# Fitting a minibinder to an ASCH domain

Burying a nonpolar side chain usually favors binding, while burying an unpaired charge is costly. This site on an ASCH domain-containing protein from Actinotalea mixes nonpolar patches with acidic residues and proline-rich loops, so a binder must negotiate both. All structures and binding effects here are computed, not measured.

Target: MGETGGMSQPEDDAQHPEPLTPEEEERAAELQRFWEVARSRAGLGRLSAVVGTGVLATVPPPVGRLAAEPALADERLARVLDGTVTAVSAPLEELERAGADLPQADDLWIATDGAGRPRALLRTTGVEVVRLADVDADHVRAEAGHDDVAAWRRETDGALRTALGTEPDDTTPLLVERFVVVFP

Starting binder: MIFLISQKKALKLLKELIEDPLNFDPEKMKELKELLESLGDDPPAADNTATRKAFKDFYDYWKEEKEKAKKK

Here is the predicted structure of the unmutated complex.
Amino acid sequence: MGETGGMSQPEDDAQHPEPLTPEEEERAAELQRFWEVARSRAGLGRLSAVVGTGVLATVPPPVGRLAAEPALADERLARVLDGTVTAVSAPLEELERAGADLPQADDLWIATDGAGRPRALLRTTGVEVVRLADVDADHVRAEAGHDDVAAWRRETDGALRTALGTEPDDTTPLLVERFVVVFP
Amino acid sequence: MIFLISQKKALKLLKELIEDPLNFDPEKMKELKELLESLGDDPPAADNTATRKAFKDFYDYWKEEKEKAKKK
């Protein structure tokens, strides 16, 4: 006979968020504090409604490092902050895997340093999809701080191979994105 | 950045839940949970901790509202 009524249904468990560790709670608070300062100094004001409670405070925009390796992320961040780097690129296939819309002008995002600390609020100013072979010196200058397209292509081929798991070619679609620093 | 595009999708979904916290579709919350879990695997450059915190805060708010509705 056995009892059958006491078990939770899988749907209920699937909705429950995973708990954050104390370290993750502290990181979230750090990101929230950075966002609040950045939006105030950038003149953005309160960008989302807090409906009836303080627990639904303004949610920070997307957060990430400018490179997977921490030392490289620090280097790219320094170039972003000094105005040398004003563009990034990534394979369009990764957007397609995510099933997400293209990024758009006026999108906000937060760049961290290599340790994951928030350091810059960035705003997208332009988005294009180009064939890898059609990337020109203007983009290379904006993304890499030099205009040697062949050197950029060799490095980018390596990064794309790692990201995609296959060799890129001249027709590989590349999402290119221009941005400005809006804080600090 | 393409790494942040998936996080942007998660934030859009979360914003939709927050805008209608009394009438949202429970499947939408399940979709958000699954999306945030997938971001933790790839790519390593993204940091979804703030979005995860906001989702947890929304979930806690929603549970309180659901309990109030049961009391009637």

Mutations are always in the 72-residue binder, and their partners are target residues. Each mutant is built on and compared with the incumbent, the best design so far.

## Mutant 1

What happens with isoleucine in place of Leu4, methionine in place of Asp47 and histidine in place of Tyr59?

Prediction: Affinity decreases sharply. Originally, Leu4 lies against target Trp109, Asp47 forms a backbone hydrogen bond with target Val63, and Tyr59 covers target His16 and Pro17. The mutant cannot be placed reliably, leaving the cause unresolved.

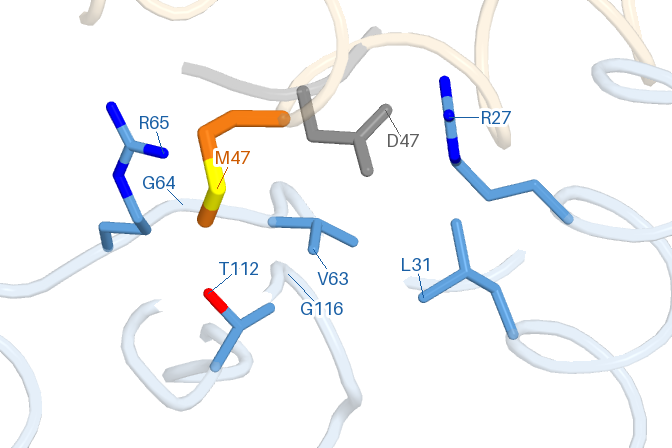
Methionine in place of Asp47, overlaid on the starting pose near target Arg27 and Val63, with the old side chain gray, the new orange and target residues blue. These views use one predicted model apiece and draw its polar contacts as dashes; the text goes by what most predictions agree on, which may be fewer bonds.

## Mutant 2

How does the binder fare with tyrosine in place of Ile5, arginine in place of Lys8 and leucine in place of Asp42?

Prediction: It outperforms the start in silico and becomes the incumbent. Ile5 touches target Leu95 and Ala100, whereas tyrosine spans Ala90, Glu94, Leu95, Pro103 and Leu175 and hydrogen-bonds to Glu177. Position 8 switches its salt bridge from target Asp107 to Glu177, and Leu42 only grazes the target. Broader burial and polar pairing plausibly both contribute.

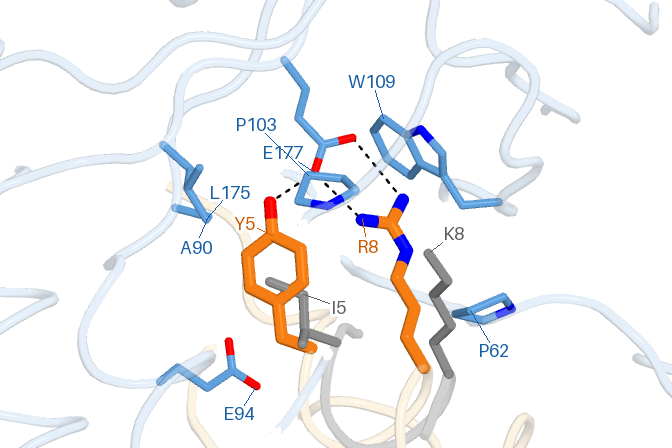
Tyrosine and arginine in place of Ile5 and Lys8, near target Leu175 and Glu177.

## Mutant 3

What follows from leucine in place of Ala46, lysine in place of Ala54 and arginine in place of Lys63?

Prediction: The mutant binds far more weakly. The pose shifts, and position 54 leaves target Val59 for Thr58, perhaps because lysine is too long and polar for alanine's seat. Arg63 loses the salt bridge to target Asp12, while Leu46 remains peripheral.

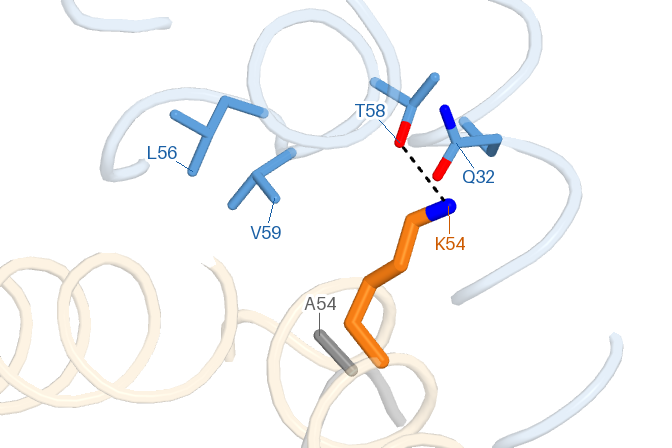
Lysine in place of Ala54, near target Thr58 and Val59.

## Mutant 4

What about proline in place of both Phe3 and Ala50, with serine in place of Tyr5?

Prediction: These mutations destabilize the complex. Serine cannot reach target Ala90, Pro103, Leu175 or Glu177 as tyrosine does, and Pro3 gives up target Pro91 and Ala163. Pro50 keeps alanine's partners, so lost burial near the N-terminus is a likely cause.

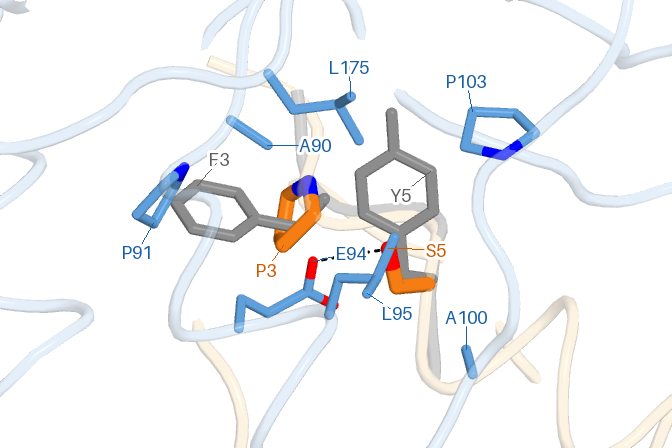
Serine and proline in place of Tyr5 and Phe3, near target Pro91 and Leu95.

## Mutant 5

What comes of glycine in place of Ile2, alanine in place of Gln7 and aspartate in place of Pro43?

Prediction: Affinity increases, and this mutant becomes the incumbent. All three positions lose steady contact, including Ile2's with target Val88 and Trp109. Elsewhere, Met1 reaches target Ala163, Leu4 meets target Val63, and Lys33 pairs with target Glu18. Glycine may let the N-terminus settle differently, but the contacts do not clearly explain the gain.

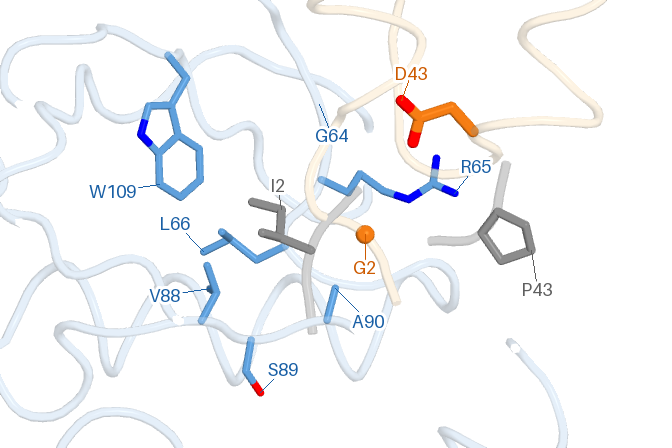
Glycine and aspartate in place of Ile2 and Pro43, with target Val88 and Trp109.

## Mutant 6

How does arginine in place of Leu4 fare, alongside glutamine in place of Ile18 and phenylalanine in place of Lys56?

Prediction: The mutant binds worse. Arg4 gains a salt bridge to target Glu177 but abandons Val63 and Gly64, and Gln18 loses target Val55. Phe56 spreads over target His16 through Pro19, apparently without making up for the lost nonpolar fit.

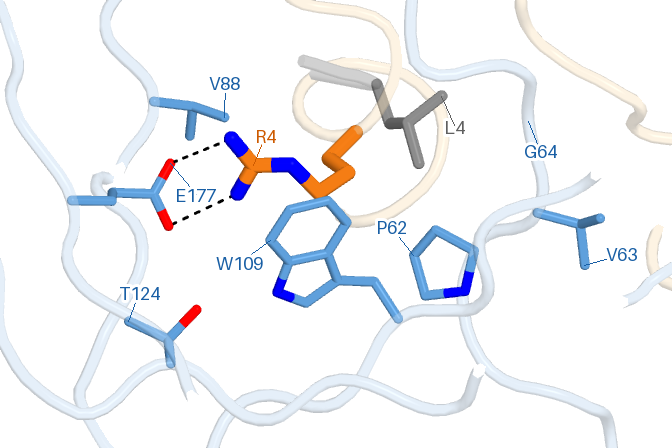
Arginine in place of Leu4, near target Trp109 and Glu177.

## Mutant 7

What results from valine in place of Phe3, tyrosine in place of Leu4 and phenylalanine in place of Arg52?

Prediction: Affinity decreases greatly. In a shifted pose, Val3 leaves target Val88 and Tyr4 leaves target Val63. Phenylalanine cannot reproduce Arg52's salt bridge to target Glu24 or its hydrogen bond to the Pro19 backbone. Arg8 also parts from target Glu177.

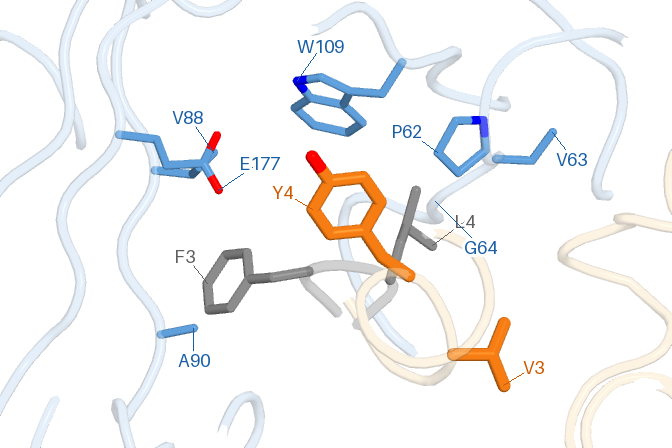
Tyrosine and valine in place of Leu4 and Phe3, near target Val88 and Trp109.

## Mutant 8

What is the effect of leucine in place of Phe3, asparagine in place of Ala46 and lysine in place of Arg52?

Prediction: It underperforms in silico. Leu3 adds target Ser89 and Ala90 to Val88, and position 46 stays marginal. Lys52 retains target Glu24 but loses Pro19 and Leu20, suggesting that arginine's branched head offers more than charge.

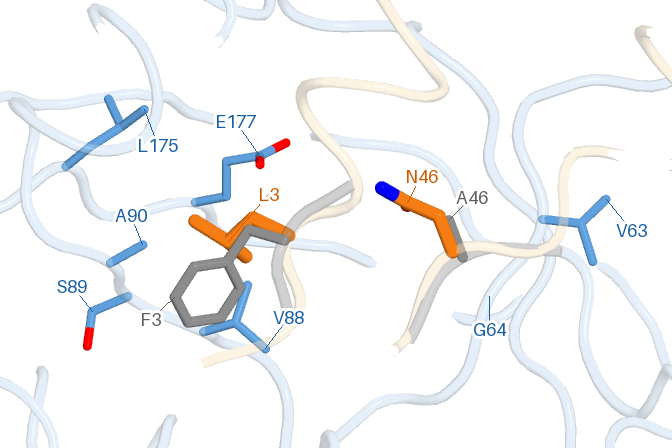
Leucine and asparagine in place of Phe3 and Ala46, near target Val63 and Val88.

## Mutant 9

What happens with leucine in place of Lys12, glycine in place of Ala50 and lysine in place of Arg52?

Prediction: Binding is weaker. Leucine forfeits the salt bridge to target Asp101, and glycine lacks the methyl group that rests on target Leu31 and Pro60. Lys52 again misses the target's Pro19 backbone. Any of these losses could contribute.

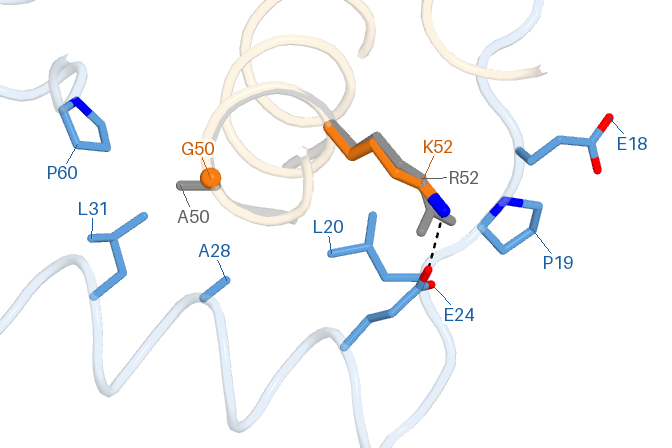
Lysine and glycine in place of Arg52 and Ala50, near target Glu24 and Leu31.

## Mutant 10

What about tyrosine in place of both Phe3 and Phe55, with serine in place of Thr49?

Prediction: The complex is destabilized. Tyr3 loses target Val88, perhaps because its hydroxyl suits that nonpolar spot poorly. Ser49 keeps threonine's partners, and Tyr55 adds a hydrogen bond to the target's Gln15 backbone, but Lys33 loses its salt bridge to target Glu18.

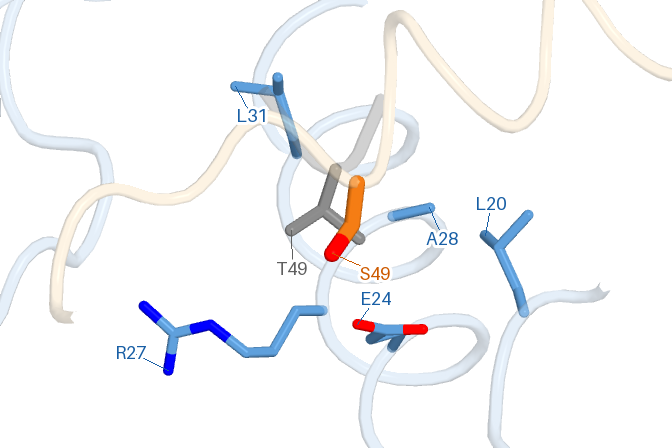
Serine in place of Thr49, near target Glu24, Arg27 and Ala28.

## Mutant 11

What follows from leucine in place of Met1, threonine in place of Phe3 and tyrosine in place of Arg52?

Prediction: The mutant binds much worse. Methionine's flexible chain reaches target Ala90, Pro91, Ala159, Leu160 and Ala163, whereas leucine settles on Val88 in a shifted pose. Thr3 loses target Val88, and Tyr52 hydrogen-bonds to the target's Glu18 backbone but has no charge for Glu24.

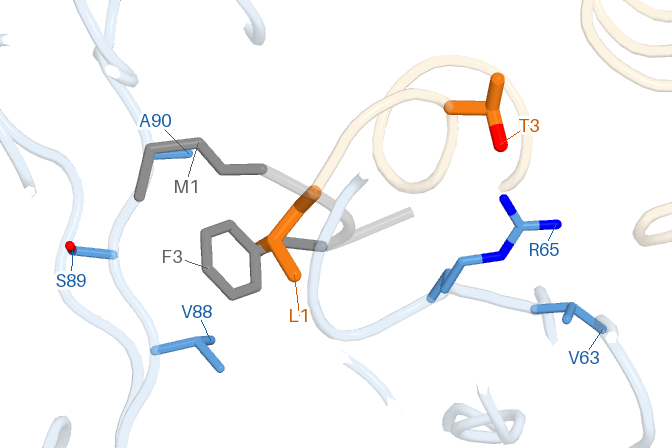
Leucine and threonine in place of Met1 and Phe3, near target Val88 and Ala90, with the old binder overlaid on the new pose.

## Mutant 12

How does proline in place of Lys12 fare, with arginine in place of both Lys15 and Phe24?

Prediction: It underperforms badly in silico. Proline removes the salt bridge to target Asp101 and may distort the first helix. Arg15 loses lysine's snug fit against target Leu56 and Val59. Position 24 has no lasting partner before or after.

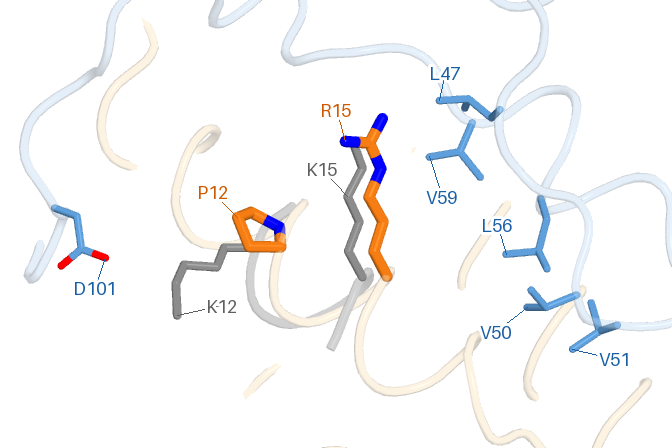
Arginine and proline in place of Lys15 and Lys12, near target Val59 and Asp101.

## Mutant 13

What comes of glutamate in place of Gly2, valine in place of Lys15 and phenylalanine in place of Tyr59?

Prediction: Affinity decreases steeply. The pose shifts, and the previously unengaged position 2 pairs with target Arg97 but sits near Glu94, where like charges may repel. The shorter Val15 misses target Val59, while Phe59 preserves tyrosine's contacts.

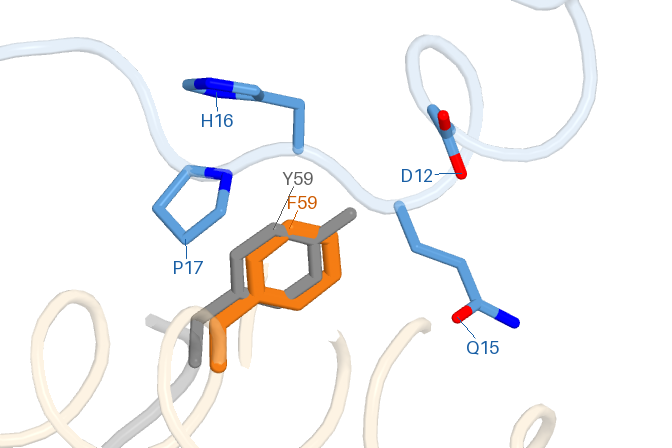
Phenylalanine in place of Tyr59, near target His16 and Pro17.

## Mutant 14

What results from valine in place of Phe3, isoleucine in place of Lys30 and asparagine in place of Lys63?

Prediction: Affinity is essentially unchanged, and the incumbent stays. Val3 keeps target Val88 and adds Ala90, Ile30 leans on target Glu11 and Gln15, and Asn63 sheds only a faint contact. Valine's tolerance here suggests that mutant 7 suffers mainly from its other mutations.

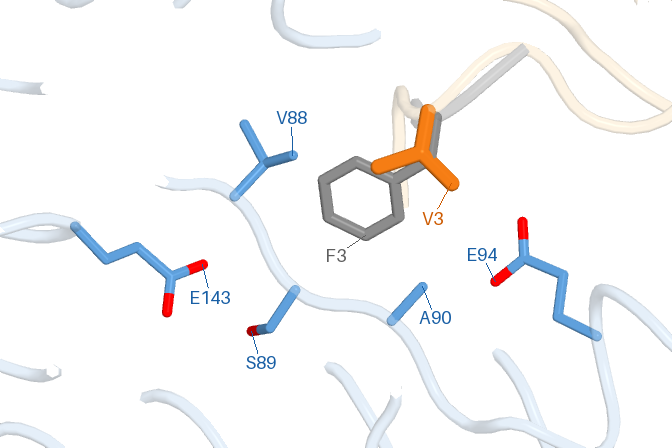
Valine in place of Phe3, near target Val88 and Ala90.

## Mutant 15

What happens with tyrosine in place of Phe3, serine in place of Arg8 and alanine in place of Glu37?

Prediction: The complex is strongly destabilized. Tyr3 again leaves target Val88, and serine loses the salt bridge to target Glu177 and most contact with Pro62. Ala37 removes a like-charge encounter with target Glu18, but any relief seems outweighed.

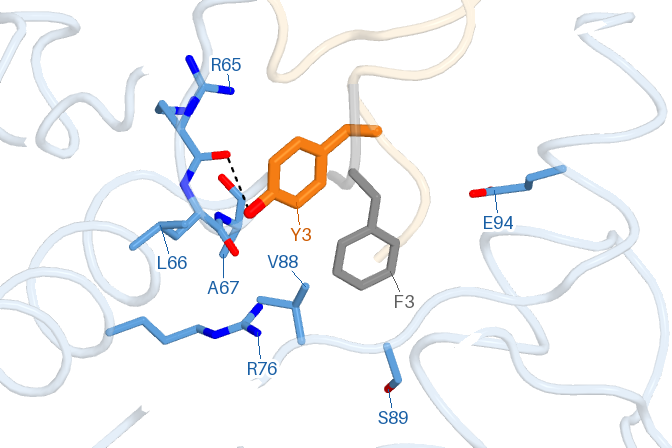
Tyrosine in place of Phe3, with target Val88 and Glu94.

## What the target wants

The best design is mutant 5, which carries forward mutant 2's mutations and is predicted to bind more tightly than the start.

Final binder: MGFLYSARKALKLLKELIEDPLNFDPEKMKELKELLESLGDLDPAADNTATRKAFKDFYDYWKEEKEKAKKK

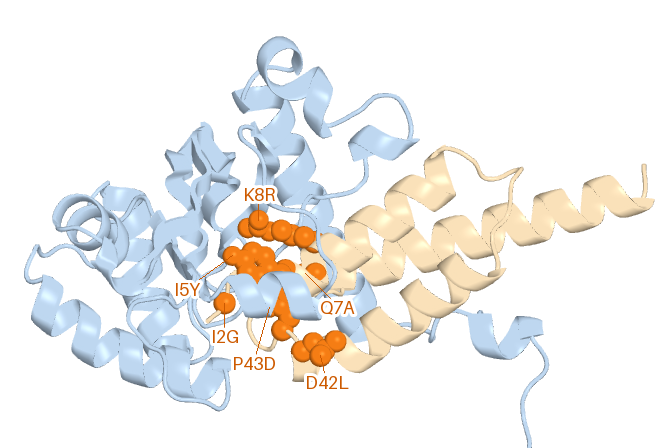
The final complex, with the target pale blue, the binder pale orange and side chains differing from the start as orange spheres.

Mutations always come in groups, so individual preferences are inferences. The predictions favor a largely nonpolar N-terminal anchor: Met1 near target Pro91, Leu4 against target Trp109, and a broad Tyr5 over target Leu95 and Leu175. Position 3 accepts phenylalanine or valine against target Val88, and glycine suits position 2.

They also favor Arg8, Lys12 and Arg52 opposite target Glu177, Asp101 and Glu24, respectively. Lys15 and Ile18 cover target Leu56, while small alanines at 50 and 54 fit against target Pro60 and Val59.

The predictions argue against replacing Leu4 or Arg52, even with close relatives, shortening positions 5 or 8, putting proline in the first helix, and introducing charge at 2 or 54.